Client: This site on the Bacillaceae growth inhibitor PemK poses a chemical problem: nonpolar and aromatic side chains lie among charged and polar groups. How does a helical minibinder cover the first kind while accommodating the second?

Target: MEPGHIYRLDFPYEFGQGYKNRPVLIIVVNTDYGKAVGLKITGNGDYEFREEIKNSPDSNLTKQSFVQYDRYSYFDNQALTPVGKLSEDDFKNIVHLFLQYHQL

Starting binder: QRRRSAGEEFEEIFERVLREVNRLFQLVEARAKQSGRDPERDPRVQAAYDRITDVFLAAANSPFDLEEAERFLSPEGRETLRMIQ

The predicted pose of the binder on its target:
């Protein structure tokens, strides 16, 4: 996996139990621990903390898409083929929003 | 002798780094407010956010430098960032 790349991964539901396979933006990869951190990508921007992917021609997302930056999940670092990637500008904007609005 | 998995250790370190980044953001805002400035419109606050974001990305995505990210976000790291304000 690589930071700024999009992978199809099982992302946990926000409410209830279980997972949904969906596009996930990887923001952090640590090879020493074999772990990564990812943010959900959704086609529904009607909720808070969604930022549109605007200037990423290599994302390969087929419709208007948003990154949900108030939630994250952990993944095993794997040698997967990415769906696509964000531009540097879109990626940095997402990480900035993630850091700015995240509460622990 | 309690064994933590590599995954549990990573999650704890990442969450600590995230908490320290949040504390740095709050500290920058508080200092702007104490000086009578609006954090949302102060270019020095925005520059500090950008620097913290850049350091986070550089450190958190390094396979060898997560320890340096923790040191940066330690009291010493926060003191260094204080000079930006």
């Amino acid at each position: 996996m690589e930071p700024g790349h999009i992978y199809r991964l099982d992302f946990p539901y926000e409410f209830g139990q279980g997972y949904k396979n969906r596009p996930v933006l990887i923001i952090v990869v640590n090879t020493d621990y074999g772990k990564a951190v990812g943010l959900k990508i959704t086609g529904n921007g009607d909720y808070e903390f969604r930022e549109e992917i605007k200037n990423s021609p290599d994302s390969n997302l087929t419709k208007q898409s948003f990154v949900q930056y108030d939630r994250y999940s952990y993944f095993d670092n794997q040698a997967l083929t990415p769906v696509g990637k964000l531009s540097e500008d879109d990626f940095k904007n997402i990480v900035h929003l993630f850091l700015q609005y995240h509460q622990l | 002798q309690r064994r933590r998995s590599a995954g549990e250790e990573f999650e704890e370190i990442f969450e600590r780094v995230l908490r320290e980044v949040n504390r740095l953001f709050q500290l920058v805002e508080a200092r702007a407010k104490q000086s009578g400035r609006d954090p949302e419109r102060d270019p020095r606050v925005q520059a500090a956010y950008d620097r913290i974001t850049d350091v986070f990305l550089a450190a958190a995505n390094s396979p060898f430098d997560l320890e340096e990210a923790e040191r940066f976000l330690s009291p010493e790291g926060r003191e260094t960032l204080r000079m930006i304000q």

Consultant: We can take it one candidate at a time, comparing each with the running best, initially your starting binder. Every structure and binding effect here is inferred by computation, not observed.

Client: If E9K+F25Y goes into the binder's first helix, is the modelled complex more or less stable?

Consultant: About equally stable, by prediction. Lys9 still rests against target Tyr33 but loses the glutamate's hydrogen bond to it. Tyr25, like the phenylalanine, meets target Leu99 and Gln100, and its hydroxyl finds no new partner. Neither mutation is kept.

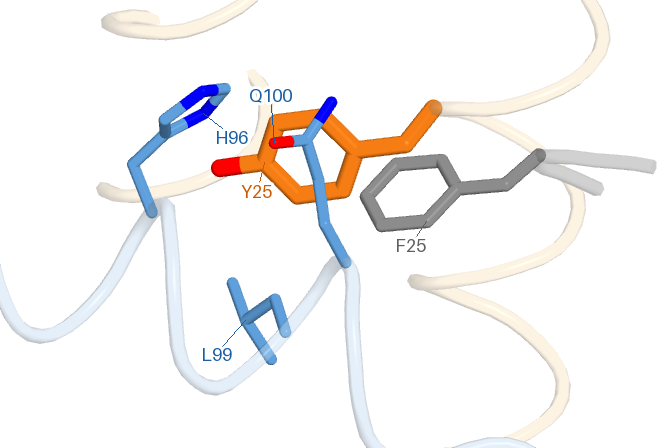
F25Y beside target His96, Leu99 and Gln100, with the old side chain gray, the new one orange and the target's residues blue. The close-ups each come from a single predicted structure, whose polar contacts are dashed; the text follows the consensus of the predictions, so the two can differ.

Client: Suppose F56I+N61A enters the second helix. What happens to binding?

Consultant: Predicted binding decreases. Phe56 covers target Val28, Val95 and Leu99, whereas the smaller isoleucine makes no lasting contact. Ala61 lacks the amide that hydrogen-bonds to the target backbone at Ile27 and Val29. Either loss could be responsible, and both original residues stay.

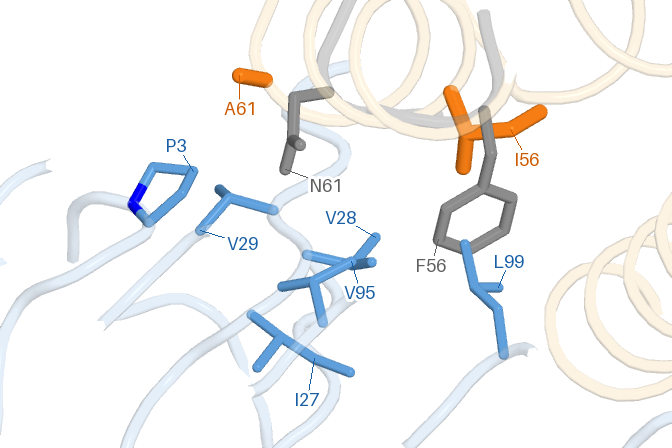
F56I and N61A with target Pro3, Ile27, Val28, Val29, Val95 and Leu99.

Client: Is V21S+L66M, in the first and third helices, predicted to bind weaker or stronger than the running best?

Consultant: Probably neither; they are modelled as roughly equal. Ser21 still touches target Leu99, as valine does. Leu66 only grazes target Asn30, so methionine's lack of contact presumably costs little. The starting binder remains the running best.

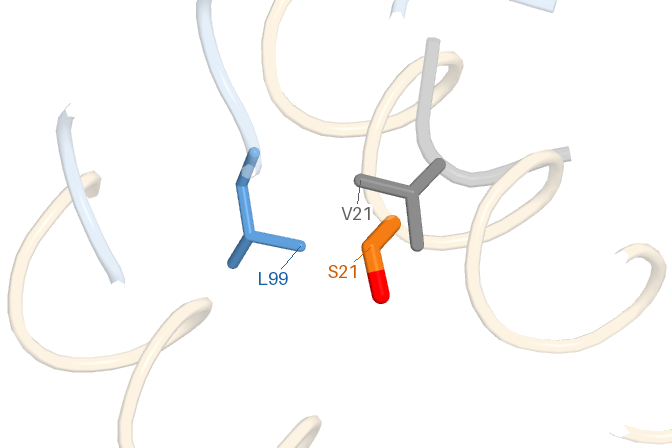
V21S next to target Leu99.

Client: Does A6R, early in the first helix, weaken or strengthen computed binding?

Consultant: Neither; predicted binding is steady. Alanine hardly reaches target Tyr33, while arginine lies against it and hydrogen-bonds to the backbone of target Asp32. The added contacts bring no clear benefit, so this candidate is set aside.

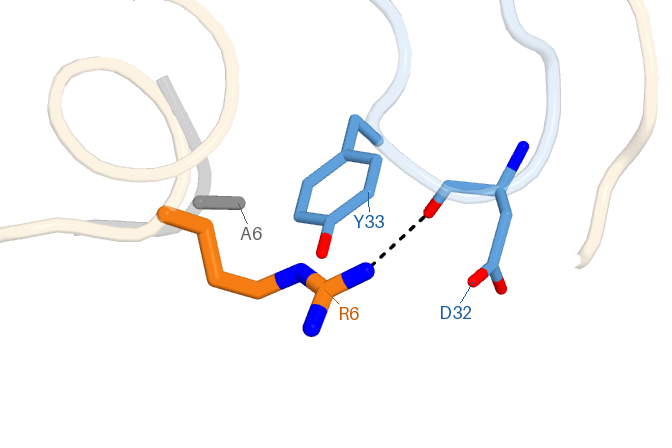
A6R with target Asp32 and Tyr33.

Client: With L18V+S74A, is the modelled complex more or less stable?

Consultant: More stable in the predictions, making this the running best. In the first helix, Leu18 touches target Tyr72 and Phe98; valine instead meets Phe98, Leu99 and Leu104. Binder Glu15 gains a hydrogen bond to target Tyr72, and binder Asn22 gains one to the backbone of target Leu99. The shorter side chain may let the helix settle better. Binder position 74, in the third helix, has no steady target contact either way, but could contribute indirectly.

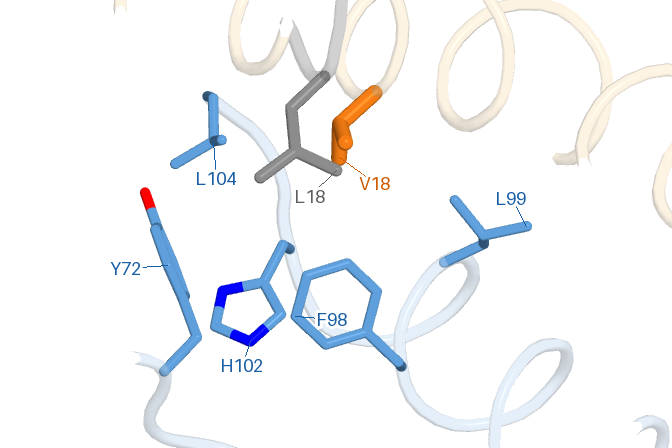
L18V among target Tyr72, Phe98, Leu99, His102 and Leu104.

Client: What happens to binding if I add A6R+F25L?

Consultant: Computed binding increases, and both mutations carry forward. Arg6 again reaches target Asp32 and Tyr33. Leu25 keeps the phenylalanine's contacts with target Leu99 and Gln100 but releases His96. Elsewhere, the backbone of binder Ser62 gains a hydrogen bond to target Asn30. The earlier neutral result for A6R points toward Leu25, but the background has changed, so the credit is uncertain.

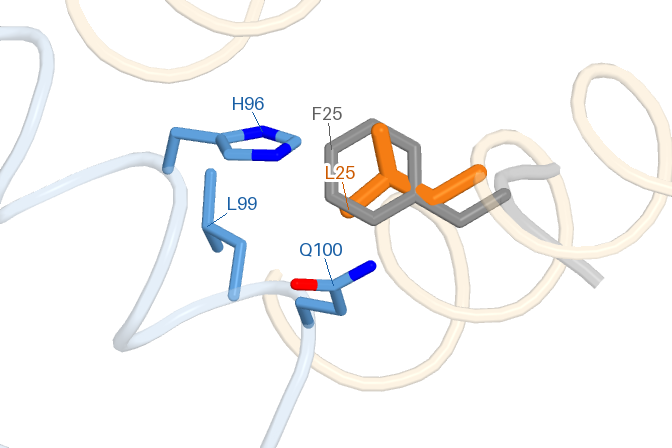
F25L beside target His96, Leu99 and Gln100.

Client: Would N22D, in the first helix, be expected to bind weaker or stronger than the running best?

Consultant: Most likely weaker, by prediction, so Asn22 stays. It hydrogen-bonds to the target backbone at Leu99, Gln100 and His102, where a helix ends. Aspartate loses all those bonds and touches only target Gln103. Helix ends of this kind expose carbonyl oxygens, which plausibly welcome an amide donor and repel a carboxylate.

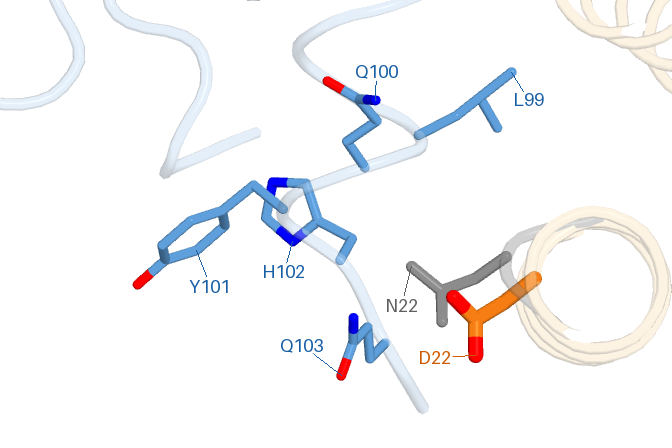
N22D with the target stretch from Leu99 to Gln103.

Client: Does F10V+F64K weaken or strengthen modelled binding?

Consultant: It weakens predicted binding sharply and is dropped. Phe10, in the first helix, spans target Asn30, Tyr33, Lys35, Val37 and Tyr74; valine reaches only Tyr33 and Lys35. In a binder loop, Phe64 rests on target Asn30, while lysine merely brushes Tyr33. Losing broad aromatic coverage probably matters, though the two effects cannot be separated.

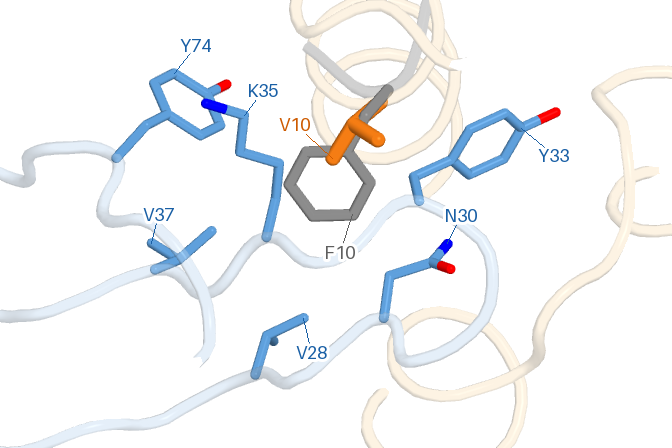
F10V with target Val28, Asn30, Tyr33, Lys35, Val37 and Tyr74.

Client: If N22K+F56M goes in, is the predicted complex more or less stable?

Consultant: Far less stable, as modelled, so neither is kept. Lysine can donate hydrogen bonds, yet Lys22 makes none of the asparagine's bonds to the target backbone, perhaps because it is too long. Met56 retains target Leu99 but gives up the ring's contacts with Val28 and Val95. Both may contribute.

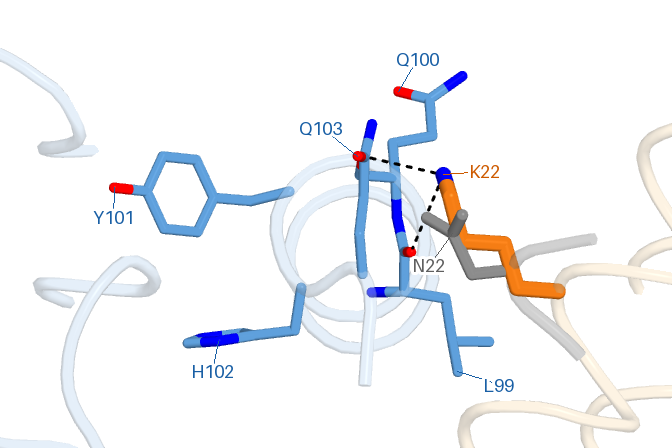
N22K with the target stretch from Leu99 to Gln103.

Client: And what happens to binding with N22S alone?

Consultant: Binding is expected to decrease. Serine keeps the hydrogen bond to the backbone of target Leu99 but loses those to Gln100 and His102. Together with the aspartate and lysine results, this suggests the site wants the particular reach and donor geometry of asparagine, which stays.

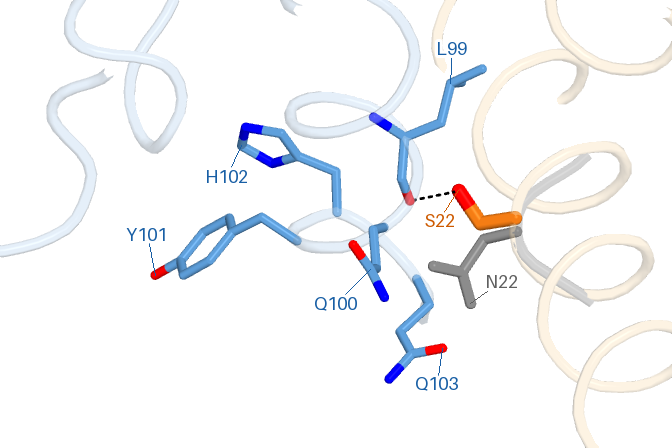
N22S with the target stretch from Leu99 to Gln103.

Client: Is R6A+F14M, both in the first helix, predicted to bind weaker or stronger than the running best?

Consultant: Much weaker, by prediction, so it goes no further. Ala6 gives up the bond to target Asp32. Met14 keeps target Val28 and Val37 but loses the phenylalanine's aromatic neighbours, target Tyr72, Tyr74 and Phe98. Since position 6 made little difference alone, I suspect the missing ring, though this candidate doesn't isolate it.

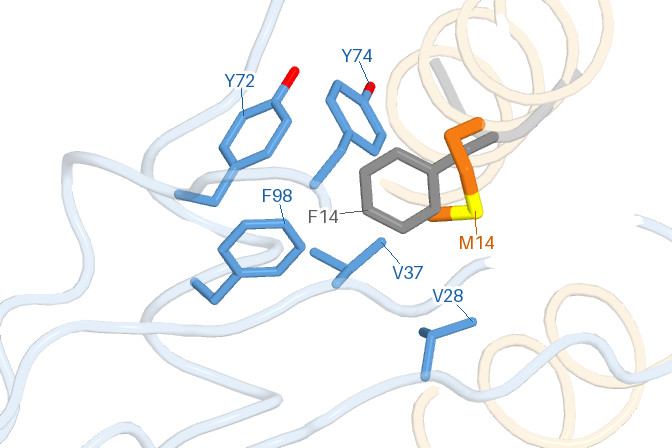
F14M among target Val28, Val37, Tyr72, Tyr74 and Phe98.

Client: Does E11D+F14W, in that same helix, weaken or strengthen predicted binding?

Consultant: It greatly weakens computed binding and is discarded. Asp11 keeps the glutamate's contact with target Tyr74 and adds a salt bridge to Lys35, while Trp14 meets the same target residues as phenylalanine. Those contacts don't explain the drop. However, binder Glu9 loses its bond to target Tyr33 and binder Ile13 loses touch with it, so the bulkier ring may be displacing the helix.

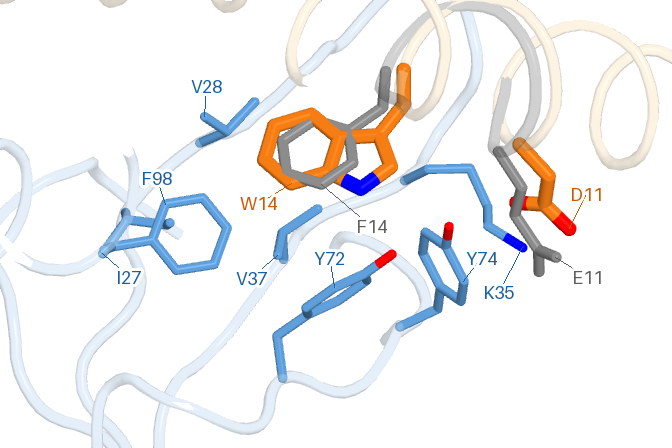
E11D and F14W with target Ile27, Val28, Lys35, Val37, Tyr72, Tyr74 and Phe98.

Client: With T53V in the second helix, is the modelled complex more or less stable?

Consultant: The prediction is more stable, and this becomes the running best. Threonine touches target Lys92 and Val95; valine keeps both and adds His96. Replacing a hydroxyl with a methyl preserves the branched shape and probably suits this largely nonpolar stretch of target helix better.

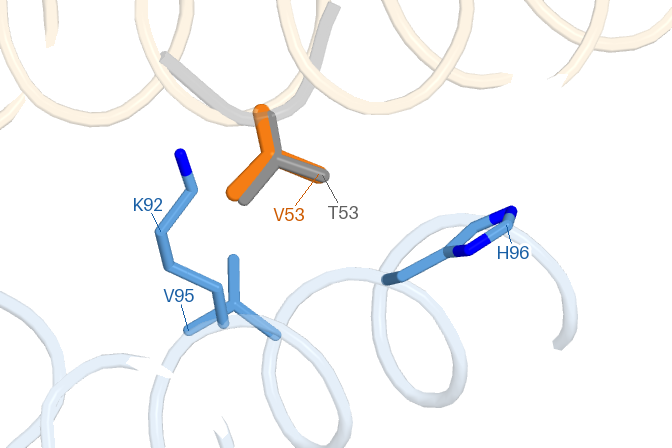
T53V against target Lys92, Val95 and His96.

Client: Suppose I introduce E15D+L66I. What happens to binding?

Consultant: Predicted binding falls steeply, so neither is kept. From the first helix, Glu15 hydrogen-bonds to target Tyr72 and Tyr74 and leans on Leu104. Aspartate, one carbon shorter, scarcely reaches Tyr72 or Leu104, and binder Asn22 loses its bond to target His102. Ile66 gives up only a marginal contact with target Asn30, so lost reach at position 15 seems the likelier cause.

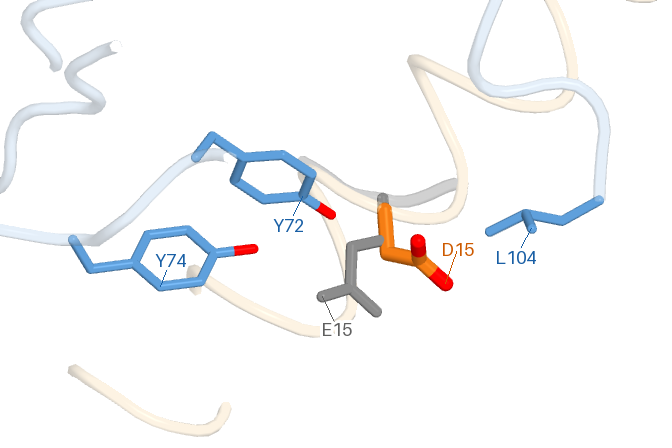
E15D with target Tyr72, Tyr74 and Leu104.

Client: Would E9M+V18M be expected to bind weaker or stronger than the running best?

Consultant: Most likely weaker, as computed, so the running best stands. Met9 touches target Tyr33 just as glutamate does. Met18 keeps target Phe98 and adds His102, but loses the valine's contacts with Leu99 and Leu104. Binder Asn22 also loses its bond to target Gln100. That fits a preference for a compact residue at position 18, without proving it.

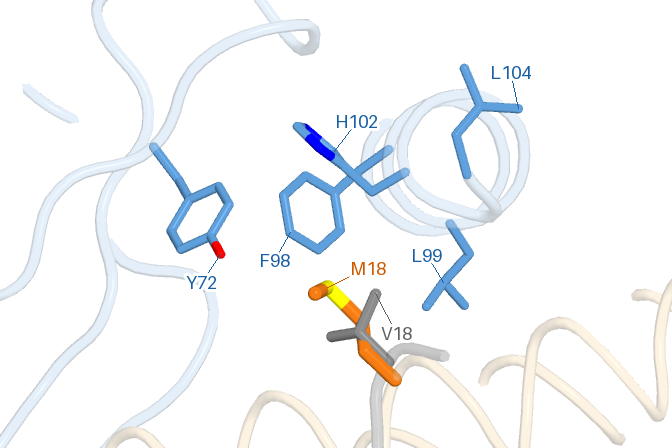
V18M among target Tyr72, Phe98, Leu99, His102 and Leu104.

Client: Does E15R+T80V weaken or strengthen computed binding?

Consultant: It strengthens predicted binding, and both mutations are kept. Arg15 gives up the glutamate's hydrogen bonds to target Tyr72 and Tyr74 but still lies against Leu104, and binder Val18 gains target His102. Those bonds therefore look dispensable; length, which glutamate and arginine have and aspartate lacks, may matter more. Position 80, in the third helix, has no steady target contact before or after, and the contacts don't fully explain the gain.

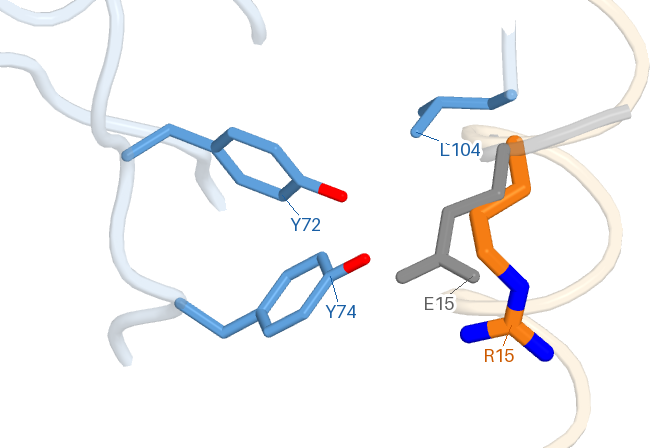
E15R with target Tyr72, Tyr74 and Leu104.

Client: Which design is best overall?

Consultant: That last candidate, which carries A6R+E15R+L18V+F25L+T53V+S74A+T80V. It is predicted to bind far better than the starting binder, with a confidently modelled interface.

Final binder: QRRRSRGEEFEEIFRRVVREVNRLLQLVEARAKQSGRDPERDPRVQAAYDRIVDVFLAAANSPFDLEEAERFLAPEGREVLRMIQ

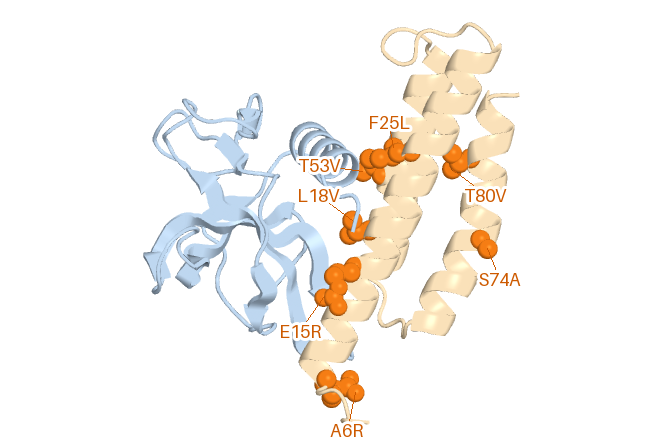
The whole final complex, with the target pale blue, the binder pale orange and the side chains that differ from the start as orange spheres.

Client: So what does this target want from a binder?

Consultant: The predictions favor phenylalanines at binder positions 10, 14 and 56, covering the target's strand residues Val28 and Val37, its nearby aromatic rings, and Val95 and Leu99 on its helix. Along that helix they favor aliphatic residues: Val18, Leu25 and Val53. Binder Asn22, and probably Asn61, supply amides for the target's backbone, while position 15 seems to need enough length to reach target Leu104. Binder positions 9 and 21 appear more tolerant.

The predictions argue against replacing Asn22 and, less certainly because the mutations came in pairs, against shrinking those phenylalanines, enlarging Phe14, lengthening Val18 or putting aspartate at 15. An extra hydrogen bond or salt bridge does not by itself ensure better predicted binding.